# Reshaping a minibinder for a winged helix-turn-helix regulator

The target is a winged helix-turn-helix transcriptional regulator from Flavobacteriaceae, and its sequence here may cover just one domain. The site of interest is mostly helical, with hydrophobic side chains interspersed among charged and polar ones.

Target sequence: MRYTYKNPENCPVTKIMSVVGGKWKFIILYIIRNSPKRFGQINQFIPSISNKVLTEQLRELEDDKIIQRRVLTDRIPVNVEYSLSAKGKQLVPLIELMGQLGENIS

Starting minibinder, 94 residues: SEEEEEEEEAEEELFRLLSKVLEAVKEFLKVKDLKKQRKAVRKVSRYYSEFREVVEEGELDEESRAFFRLAANRIAALLELMEEILEKAERKAQ

Co-folded model of the target and the binder:
Amino acid sequence: MRYTYKNPENCPVTKIMSVVGGKWKFIILYIIRNSPKRFGQINQFIPSISNKVLTEQLRELEDDKIIQRRVLTDRIPVNVEYSLSAKGKQLVPLIELMGQLGENIS
Amino acid sequence: SEEEEEEEEAEEELFRLLSKVLEAVKEFLKVKDLKKQRKAVRKVSRYYSEFREVVEEGELDEESRAFFRLAANRIAALLELMEEILEKAERKAQ
């Protein structure tokens, strides 16, 4: 349930995902797999991602109903968290096995 | 309706195949015998091919198809990792 790497963008799984596509989406799902995260928290785990790209990836995952946005307050500015939807949670066993396999490569 | 039933059947098959993939990946991680590991890789490869076929040809709405395409890309990545691990182990045994 913990990160295998302090910097998930350097994980062997991430490098392979860059070849087959969807590396940012995998990293995002891995980061939020166990608990909701705010945009800034996700960004801290992925220093190399631009805000524009992160916004686009989160939007695509939300549009595909893999993640959900939750408003934490009714105030302005709105506090927003991202978490796995019910559909997205079904990917958790797959995501975790990918992490285990990545550890075995190094 | 018939369309809704066909969509449900496609989704059920996709989750069944995903479960089979996960079982084979777990077997790969558990066993140390290279021949058994290669057998597990072949299982994942076969279930992946079936999974991808249902995703692309099955009766799915666009949202479901996008979700299962993401899953398919993850299975493809798993297969690549398993192949890499096994190829390294096979070269070392030579």
């Amino acid at each position: 349930m913990r990160y295998t790497y302090k910097n998930p963008e350097n994980c062997p799984v991430t490098k392979i995902m860059s070849v087959v596509g969807g590396k940012w989406k995998f990293i995002i799902l891995y980061i939020i797999r166990n608990s909701p995260k705010r945009f800034g928290q996700i960004n801290q785990f992925i220093p190399s991602i631009s805000n524009k790209v992160l916004t686009e990836q989160l939007r695509e995952l939300e549009d595909d109903k893999i993640i959900q946005r939750r408003v934490l307050t009714d105030r302005i500015p709105v506090n927003v968290e991202y978490s796995l939807s019910a559909k997205g949670k079904q990917l958790v066993p797959l995501i975790e096995l990918m992490g285990q396999l990545g550890e075995n490569i190094s | 309706s018939e369309e809704e039933e066909e969509e449900e059947e496609a989704e059920e098959e996709l989750f069944r195949l995903l479960s089979k993939v996960l079982e084979a990946v777990k077997e790969f991680l558990k066993v140390k015998d290279l021949k058994k590991q290669r057998k597990a890789v072949r299982k994942v490869s076969r279930y992946y091919s079936e999974f991808r076929e249902v995703v692309e040809e099955g009766e799915l709405d666009e949202e479901s198809r996008a979700f299962f395409r993401l899953a398919a890309n993850r299975i493809a990545a798993l297969l690549e990792l398993m192949e890499e691990i096994l190829e390294k182990a096979e070269r070392k045994a030579q």

Every structure and outcome below is a computer's prediction, not a laboratory measurement. Each candidate makes one or more swaps in the parent, the best design so far, and is judged against it. Swapped residues always belong to the binder. The starting design cannot be placed on the target with confidence.

## Candidate 1: F67Y

Tyrosine adds a hydroxyl to the ring of Phe67, a helix 3 residue with no assignable contacts. The predicted verdict on F67Y is detrimental. The variant also lacks a reliable placement, so contacts cannot explain the decline. The starting design remains the parent.

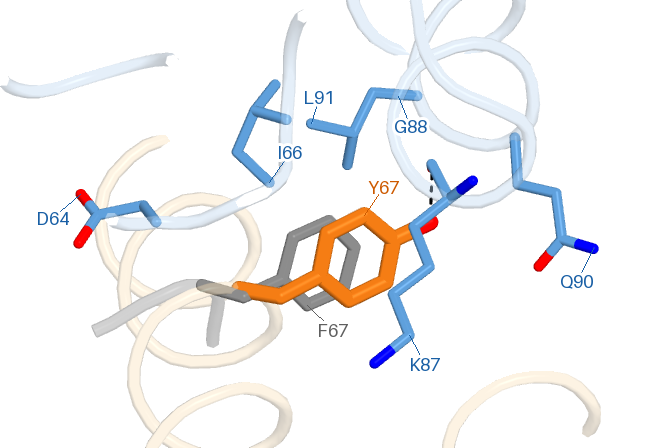
F67Y, with the old side chain in gray, the new one in orange, and target residues including Ile66, Lys87, Gln90 and Leu91 in blue. Dashes in these pictures mark polar contacts in a single prediction; a bond that most other predictions lack is treated as absent in the text.

## Candidate 2: F15T

Small, polar threonine replaces Phe15 in helix 1, whose contacts are likewise undefined. With F15T, the binder is predicted to grip the target better, and it becomes the parent. Its helices 1 and 3 now lie against the target, yet Thr15 makes no consistent contact. The benefit may be indirect: perhaps the large aromatic ring encouraged competing arrangements.

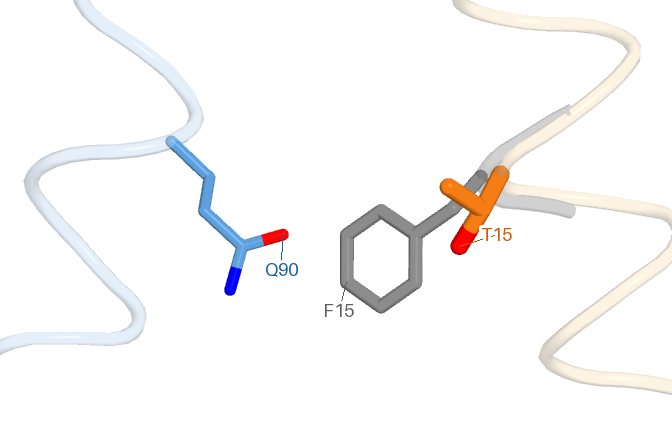
F15T, shown with target Gln90.

## Candidate 3: L22K+V25P+E63P

In helix 1, Leu22 rests on target Pro93, Leu94 and Leu97, and Val25 on target Leu97 and Leu101. Glu63, in helix 3, meets target Lys65. This combination is a heavy loser for predicted binding, and the parent stays.

The binder no longer settles into a credible position. Proline lacks the backbone NH needed for helical hydrogen bonding, so V25P plausibly distorts helix 1, although the three swaps cannot be separated.

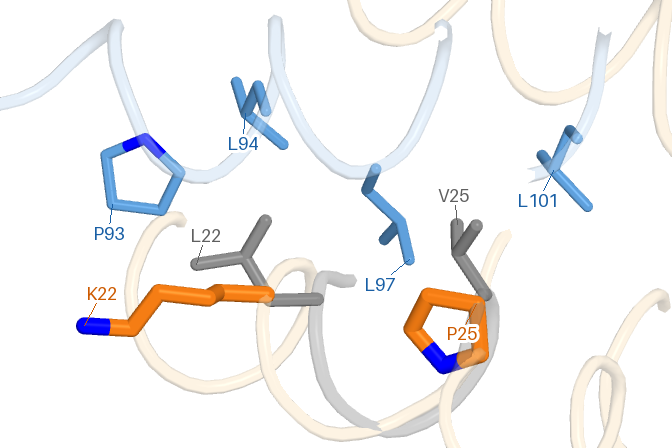
L22K+V25P beside target Pro93, Leu94, Leu97 and Leu101.

## Candidate 4: A71G+L81Q+I85M

All three swaps lie in helix 3. Ala71 grazes target Leu91 and Leu94; Leu81 sits among target Ile16, Met98, Leu101 and Ile105; and Ile85 meets target Leu101, Asn104 and Ile105. The binder bearing these swaps is predicted to underperform the parent by a wide margin and is set aside.

Its placement becomes uncertain. Glutamine may bury a polar amide among hydrophobic groups, while flexible glycine may loosen the helix.

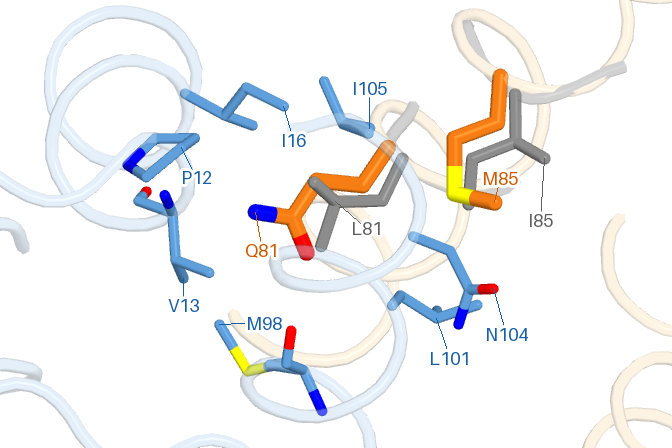
L81Q+I85M laid onto the parent's pose, with target residues including Ile16, Met98, Leu101 and Ile105.

## Candidate 5: L29A+A77H+E84D

Leu29 of helix 1 covers target Gln100 and Leu101. In helix 3, Ala77 brushes target Ile16, Met17, Val20 and Met98, and Glu84 leans on target Ile105. Modelled binding after these swaps is far worse than that of the parent, so none is kept.

No dependable complex emerges. Alanine and aspartate shorten two contacting side chains, and histidine brings a rigid ring close to the target; any of these could contribute.

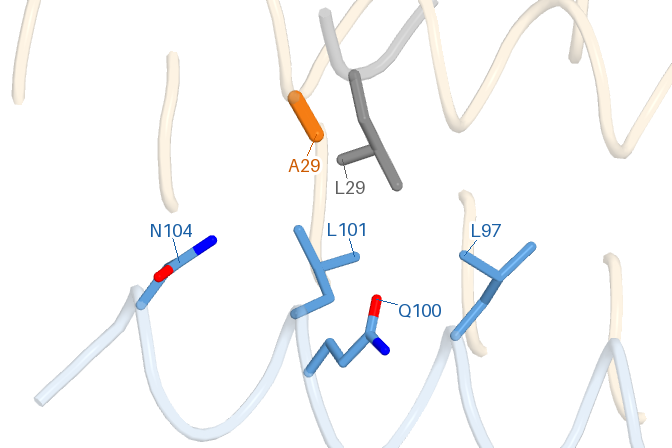
L29A near target Leu97, Gln100, Leu101 and Asn104.

## Candidate 6: L22E+L78A+E84V

Leu22 contacts target Pro93, Leu94 and Leu97. In helix 3, Leu78 presses against target Leu97, Met98 and Leu101, and Glu84 against target Ile105. Predicted affinity for this variant goes up, and all three swaps carry forward.

Glu22 retains only target Leu97. Ala78 lightly touches target Leu94, Met98 and Leu101, as Val84 does target Ile16 and Ile105. Binder Ala77 closes on target Met17, while binder Leu18 and Phe67 ease away from target Leu94 and Ile66, respectively. Thinner packing does not readily explain a gain, though a smaller residue at 78 might let helix 3 seat more comfortably.

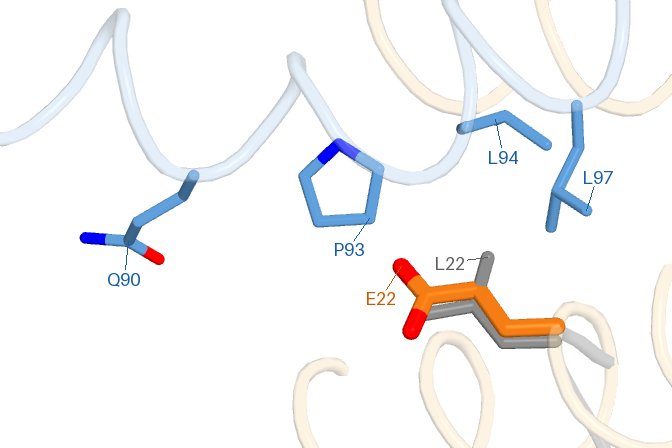
L22E beside target Gln90, Pro93, Leu94 and Leu97.

## Candidate 7: E63K+I85M

Glu63 lies against target Lys65, and Ile85 against target Leu101, Asn104 and Ile105. The computed verdict on E63K+I85M is strongly detrimental, leaving the parent unchanged.

Met85 keeps the same partners, but Lys63 leaves target Lys65 and only skims target Asp63 and Asp64. Repulsion between the lysines is a reasonable suspect, although the charge reversal is not tested alone.

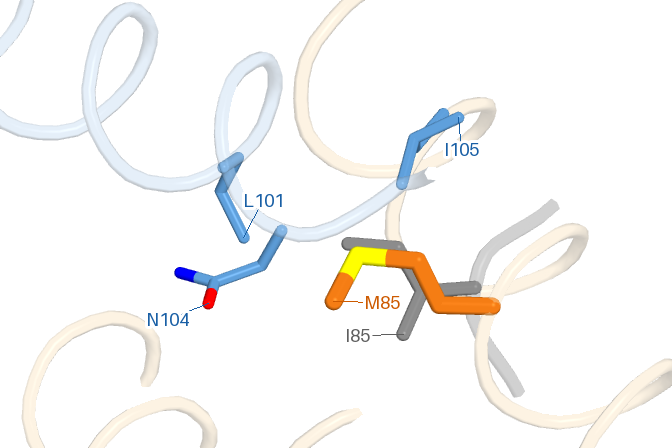
I85M with target Leu101, Asn104 and Ile105.

## Candidate 8: L18F+E22D+L70Y

In helix 1, Leu18 just reaches target Gln90 and Leu94, and Glu22 rests on target Leu97. Leu70, in helix 3, fits against target Lys25, Ile66 and Leu91. With these swaps, the binder is expected to grip the target far worse, and the parent stands.

Phe18 engages target Leu91 and Leu94, Asp22 keeps its partner, and Tyr70 adds target Leu29. New hydrogen bonds join binder Ser64 to target Lys87 and binder Arg74 to the backbone of target Gly21. However, Arg74 loses target Phe26 and Leu94, and binder Ala66 loses target Asp64. The larger rings may shift the binder, making new contacts at the expense of better ones.

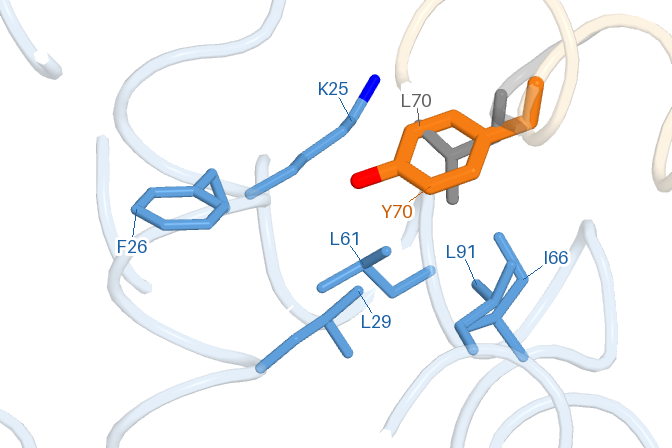
L70Y among target residues including Lys25, Leu29, Ile66 and Leu91.

## Candidate 9: E63P+A66F+A71V

Along helix 3, Glu63 meets target Lys65, Ala66 sits on target Asp64, and Ala71 grazes target Leu91 and Leu94. This set is a loser for predicted binding and is dropped.

Val71 makes firmer contact with target Leu91, but binder Leu70 loses that partner. Pro63 gives up target Lys65 for a glancing touch on Lys87, and Phe66 hardly reaches target Asp64. The added bulk and lost acidic group may together spoil the fit along this polar edge.

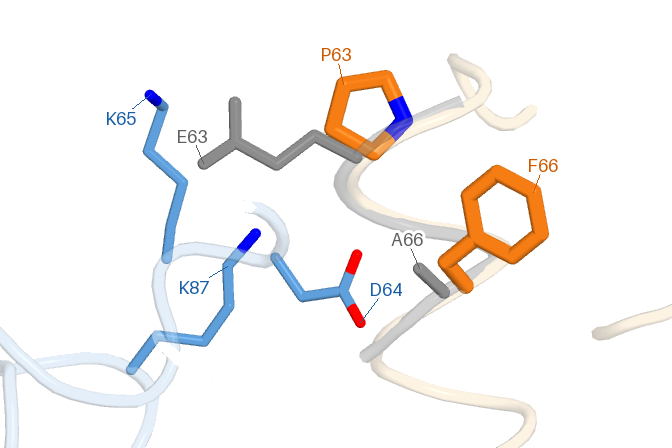
E63P+A66F near target Asp64, Lys65 and Lys87.

## Candidate 10: A72V+A77D

Both alanines are in helix 3. Ala72 has no persistent partner on the target, whereas Ala77 touches target Met17. The binder bearing A72V+A77D is predicted to outperform the parent and takes its place.

Asp77 forms a salt bridge with target Lys23, while Val72 remains unengaged. Binder Phe67, Ala78 and Glu80 gain packing with target Ile66, Met98 and Val20, respectively, and binder Arg74 loses target Met17, Leu94 and Met98. The charge pair is the likeliest source of the gain, but an indirect contribution from Val72 cannot be excluded.

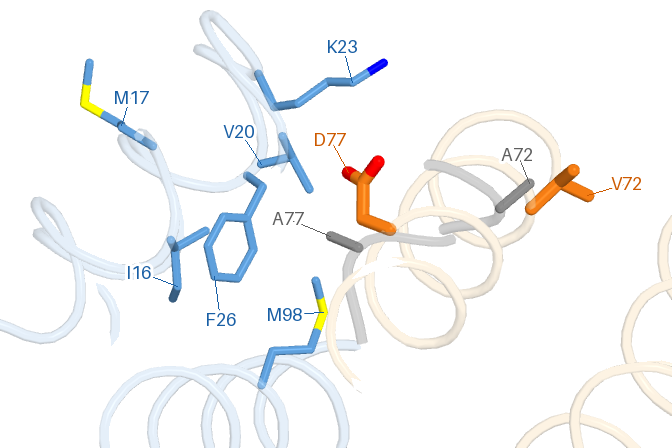
A72V+A77D with target residues including Met17, Val20, Lys23 and Met98.

## Candidate 11: R74L

Arg74 sits midway along helix 3, where it now packs only against target Phe26. Modelled binding after R74L is better than that of the parent, and the swap is adopted.

Leu74 keeps target Phe26 and adds Leu91, Leu94 and Ile95. This patch is hydrophobic, so leucine probably fills it without the cost of burying arginine's charge. Because the swap is made alone, the gain can be assigned to it.

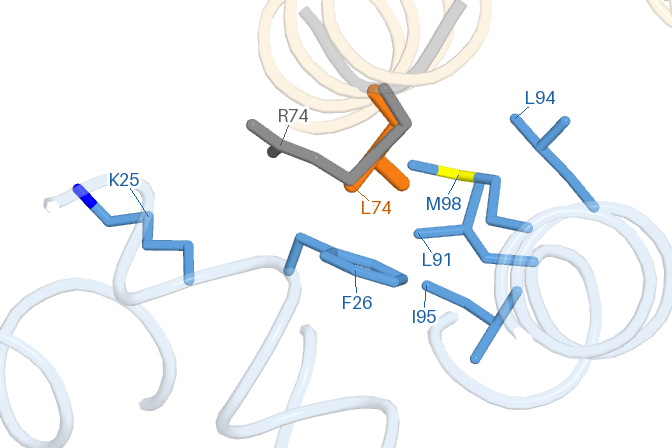
R74L amid target residues including Phe26, Leu91, Leu94 and Ile95.

## Candidate 12: E63D+F67Y

Glu63 contacts target Lys65, and Phe67 nestles among target Ile66, Lys87, Gln90 and Leu91. Predicted affinity for the E63D+F67Y variant stays about the same, so the parent is retained.

Asp63 makes a salt bridge with target Lys65, and Tyr67 keeps the ring's neighbors. A salt bridge at the rim of an interface competes with water, which may be why this one brings no evident gain.

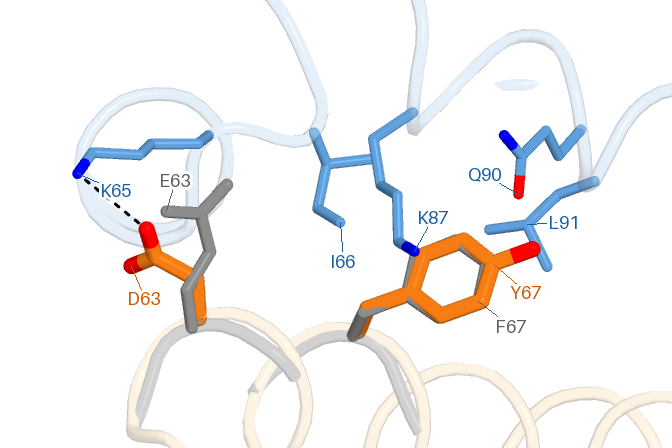
E63D+F67Y with target Lys65, Ile66, Lys87, Gln90 and Leu91.

## Candidate 13: L29I

Leu29, which lies over target Gln100 and Leu101, becomes its beta-branched isomer. The predicted verdict on L29I is inconsequential, and leucine stays. Ile29 loses target Gln100 but holds Leu101, suggesting that the hydrophobic contact matters more.

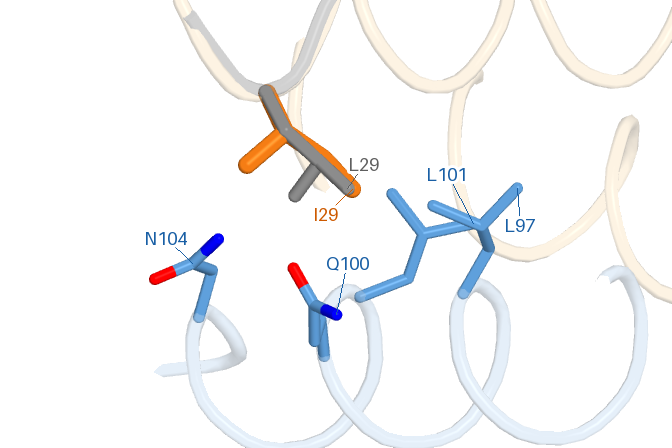
L29I beside target Leu97, Gln100, Leu101 and Asn104.

## Candidate 14: F28W

Tryptophan enlarges Phe28, a helix 1 residue resting on target Leu101. With F28W, the binder is expected to grip the target about as well as before, and the parent remains.

Trp28 finds no additional partner. Meanwhile binder Glu80 loses target Val19, and binder Ile85 loses target Leu101. The larger ring appears to be accommodated without offering anything new.

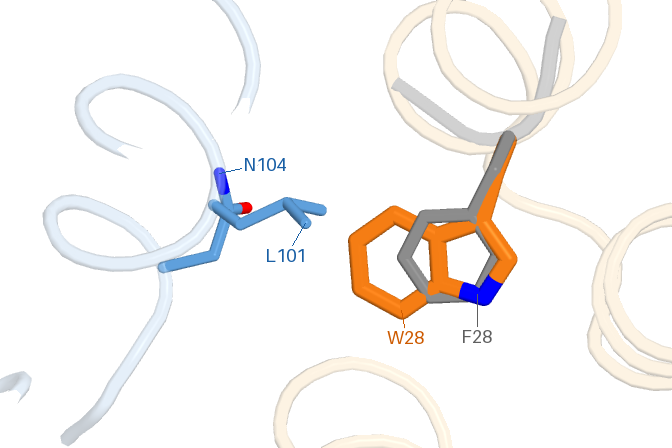
F28W with target Leu101 and Asn104.

## Candidate 15: E22V+L74Y+M82F

Glu22 touches target Leu97; Leu74 occupies the patch of target Phe26, Leu91, Leu94 and Ile95; and Met82, also in helix 3, meets target Leu101. The trio is a severe loser for predicted binding and is discarded.

The binder's position can no longer be trusted. Tyrosine may be too large and polar for the space leucine fills, though a rigid ring at 82 or a weaker helix former at 22 could also be responsible.

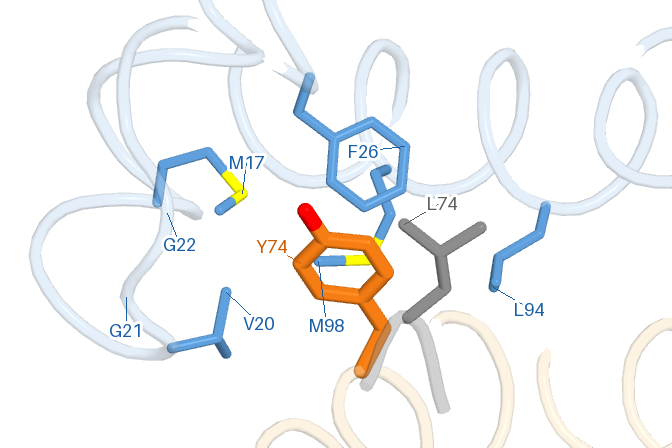
L74Y with target residues including Met17, Phe26, Leu94 and Met98.

## Candidate 16: F28I+L81M+I85M

All three original residues touch target Leu101. Leu81 also meets target Val19 and Val20, and Ile85 meets target Asn104 and Ile105. The binder bearing these swaps is predicted to perform like the parent, which is kept.

Ile28 falls out of steady contact. Met81 reaches target Phe26, Met98, Leu101 and Ile105, and Met85 holds target Leu101 and Asn104. Binder Lys88 gains a hydrogen bond to the backbone of target Ile105, while binder Glu80 loses target Val19. Flexible, nonpolar methionines seem able to repack this region, which suggests that I85M was not the main fault in candidates 4 and 7.

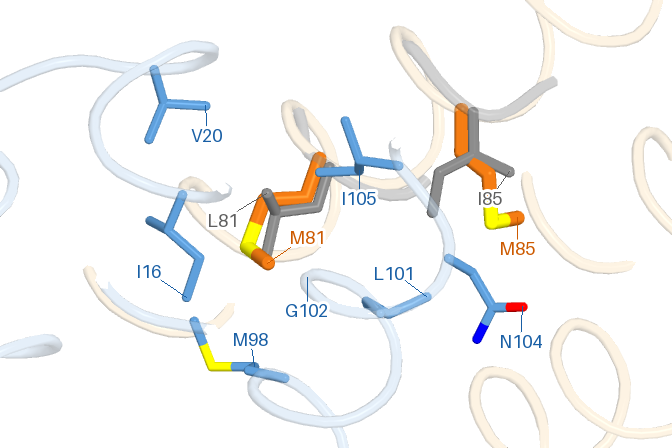
L81M+I85M among target residues including Met98, Leu101, Asn104 and Ile105.

## Candidate 17: A78Y

Tyrosine replaces Ala78, whose methyl group sits against target Met98. Computed binding after A78Y is worse than that of the parent, so alanine stays.

Tyr78 contacts target Leu94, Leu97, Met98 and Leu101 and hydrogen-bonds to the Leu94 backbone. Binder Leu18 gains target Leu94, and binder Leu70 and Asn73 gain target Phe26. Yet binder Leu74 loses its packing with target Leu91, as does binder Asp77 with target Lys23. The ring probably acts as a wedge, disturbing interactions worth more than those it creates.

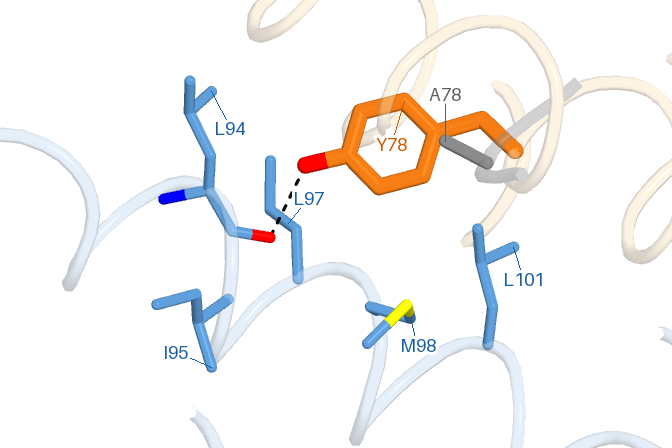
A78Y against target Leu94, Ile95, Leu97, Met98 and Leu101.

## Candidate 18: I75L

Ile75, in helix 3, makes only marginal contact with target Leu94. Predicted affinity for the I75L variant is essentially unchanged, and the swap is not taken up. Leu75 sits more fully against the same residue, but this contact is apparently too peripheral to matter much.

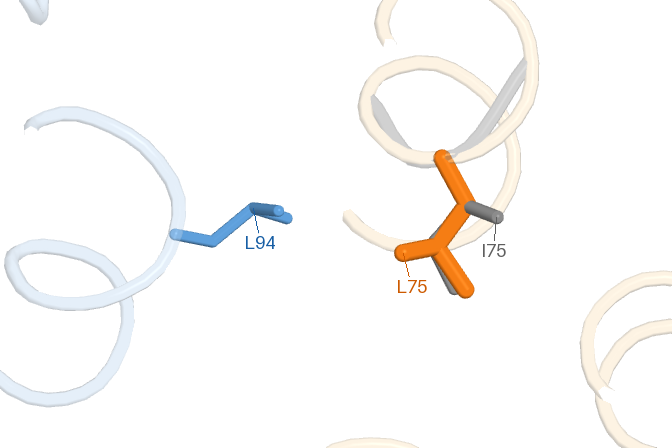
I75L beside target Leu94.

## Candidate 19: F67Y

In the current parent, Phe67 lies among target Ile66, Lys87, Gln90 and Leu91. F67Y is neutral for predicted binding, and phenylalanine stays.

Tyr67 keeps these neighbors except Gln90, so the ring seems to supply the packing while the hydroxyl adds little. The same swap was unfavorable in the starting design, showing that an outcome depends on the parent in which it is tested.

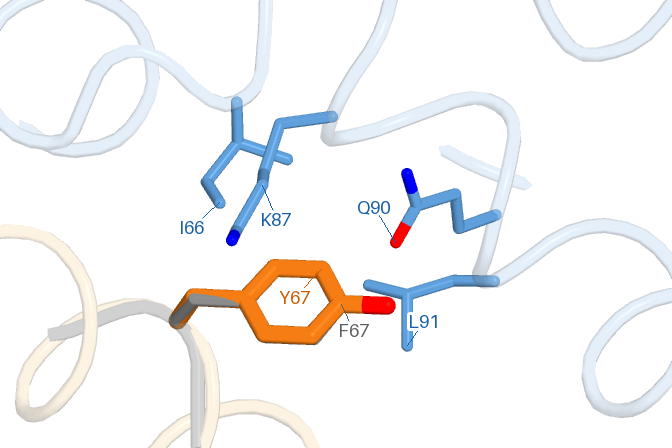
F67Y with target Ile66, Lys87, Gln90 and Leu91.

## The resulting design: F15T+L22E+A72V+R74L+A77D+L78A+E84V

The best design overall is candidate 11, which inherits the swaps of candidates 2, 6 and 10. Its predicted binding is far better than that of the start, and its interface is modelled with confidence.

Final sequence: SEEEEEEEEAEEELTRLLSKVEEAVKEFLKVKDLKKQRKAVRKVSRYYSEFREVVEEGELDEESRAFFRLAVNLIADALELMEVILEKAERKAQ

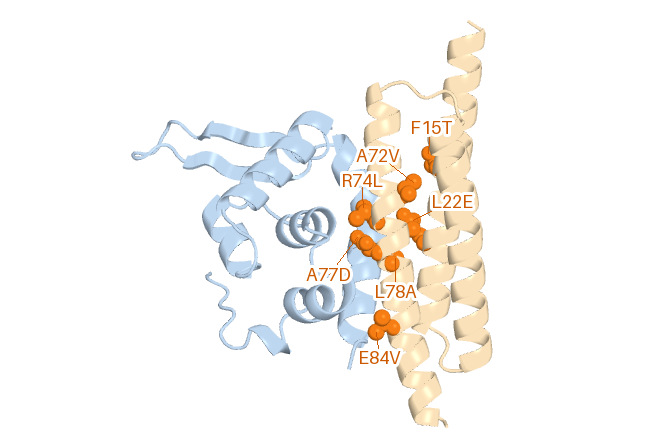
The whole final complex, with the target in pale blue, the binder in pale orange, and side chains that differ from the start as orange spheres.

## What this target wants from a binder

The predictions favor a hydrophobic stripe along binder helix 3. An aromatic ring at 67 and leucine at 70 cover target Ile66 and Leu91. Leucine at 74, the best-supported choice in the interface, fills the patch around target Phe26 and Leu94. Position 78 does best kept small against target Met98, while 81 and 85 suit nonpolar side chains near target Leu101, with methionine tolerated. Binder Met82 and Val84 extend the stripe. From helix 1, binder Val25, Phe28 and Leu29 converge on target Leu101, and conservative swaps at 28 and 29 change little.

At the edges, the predictions favor acidic residues facing the target's lysines: binder Asp77 and Glu80 form salt bridges with target Lys23, and either acid serves at 63 beside target Lys65. Threonine is preferred to phenylalanine at binder position 15, despite making no lasting contact.

The predictions argue against arginine at 74 and a large ring at 78. With less certainty, because those swaps came in groups, they also discourage proline or glycine in the contacting helices, lysine at 63, a polar residue at 81, and tyrosine at 70 or 74. Side chains that match the local chemistry without crowding their neighbors are favored over those that merely touch more of the target.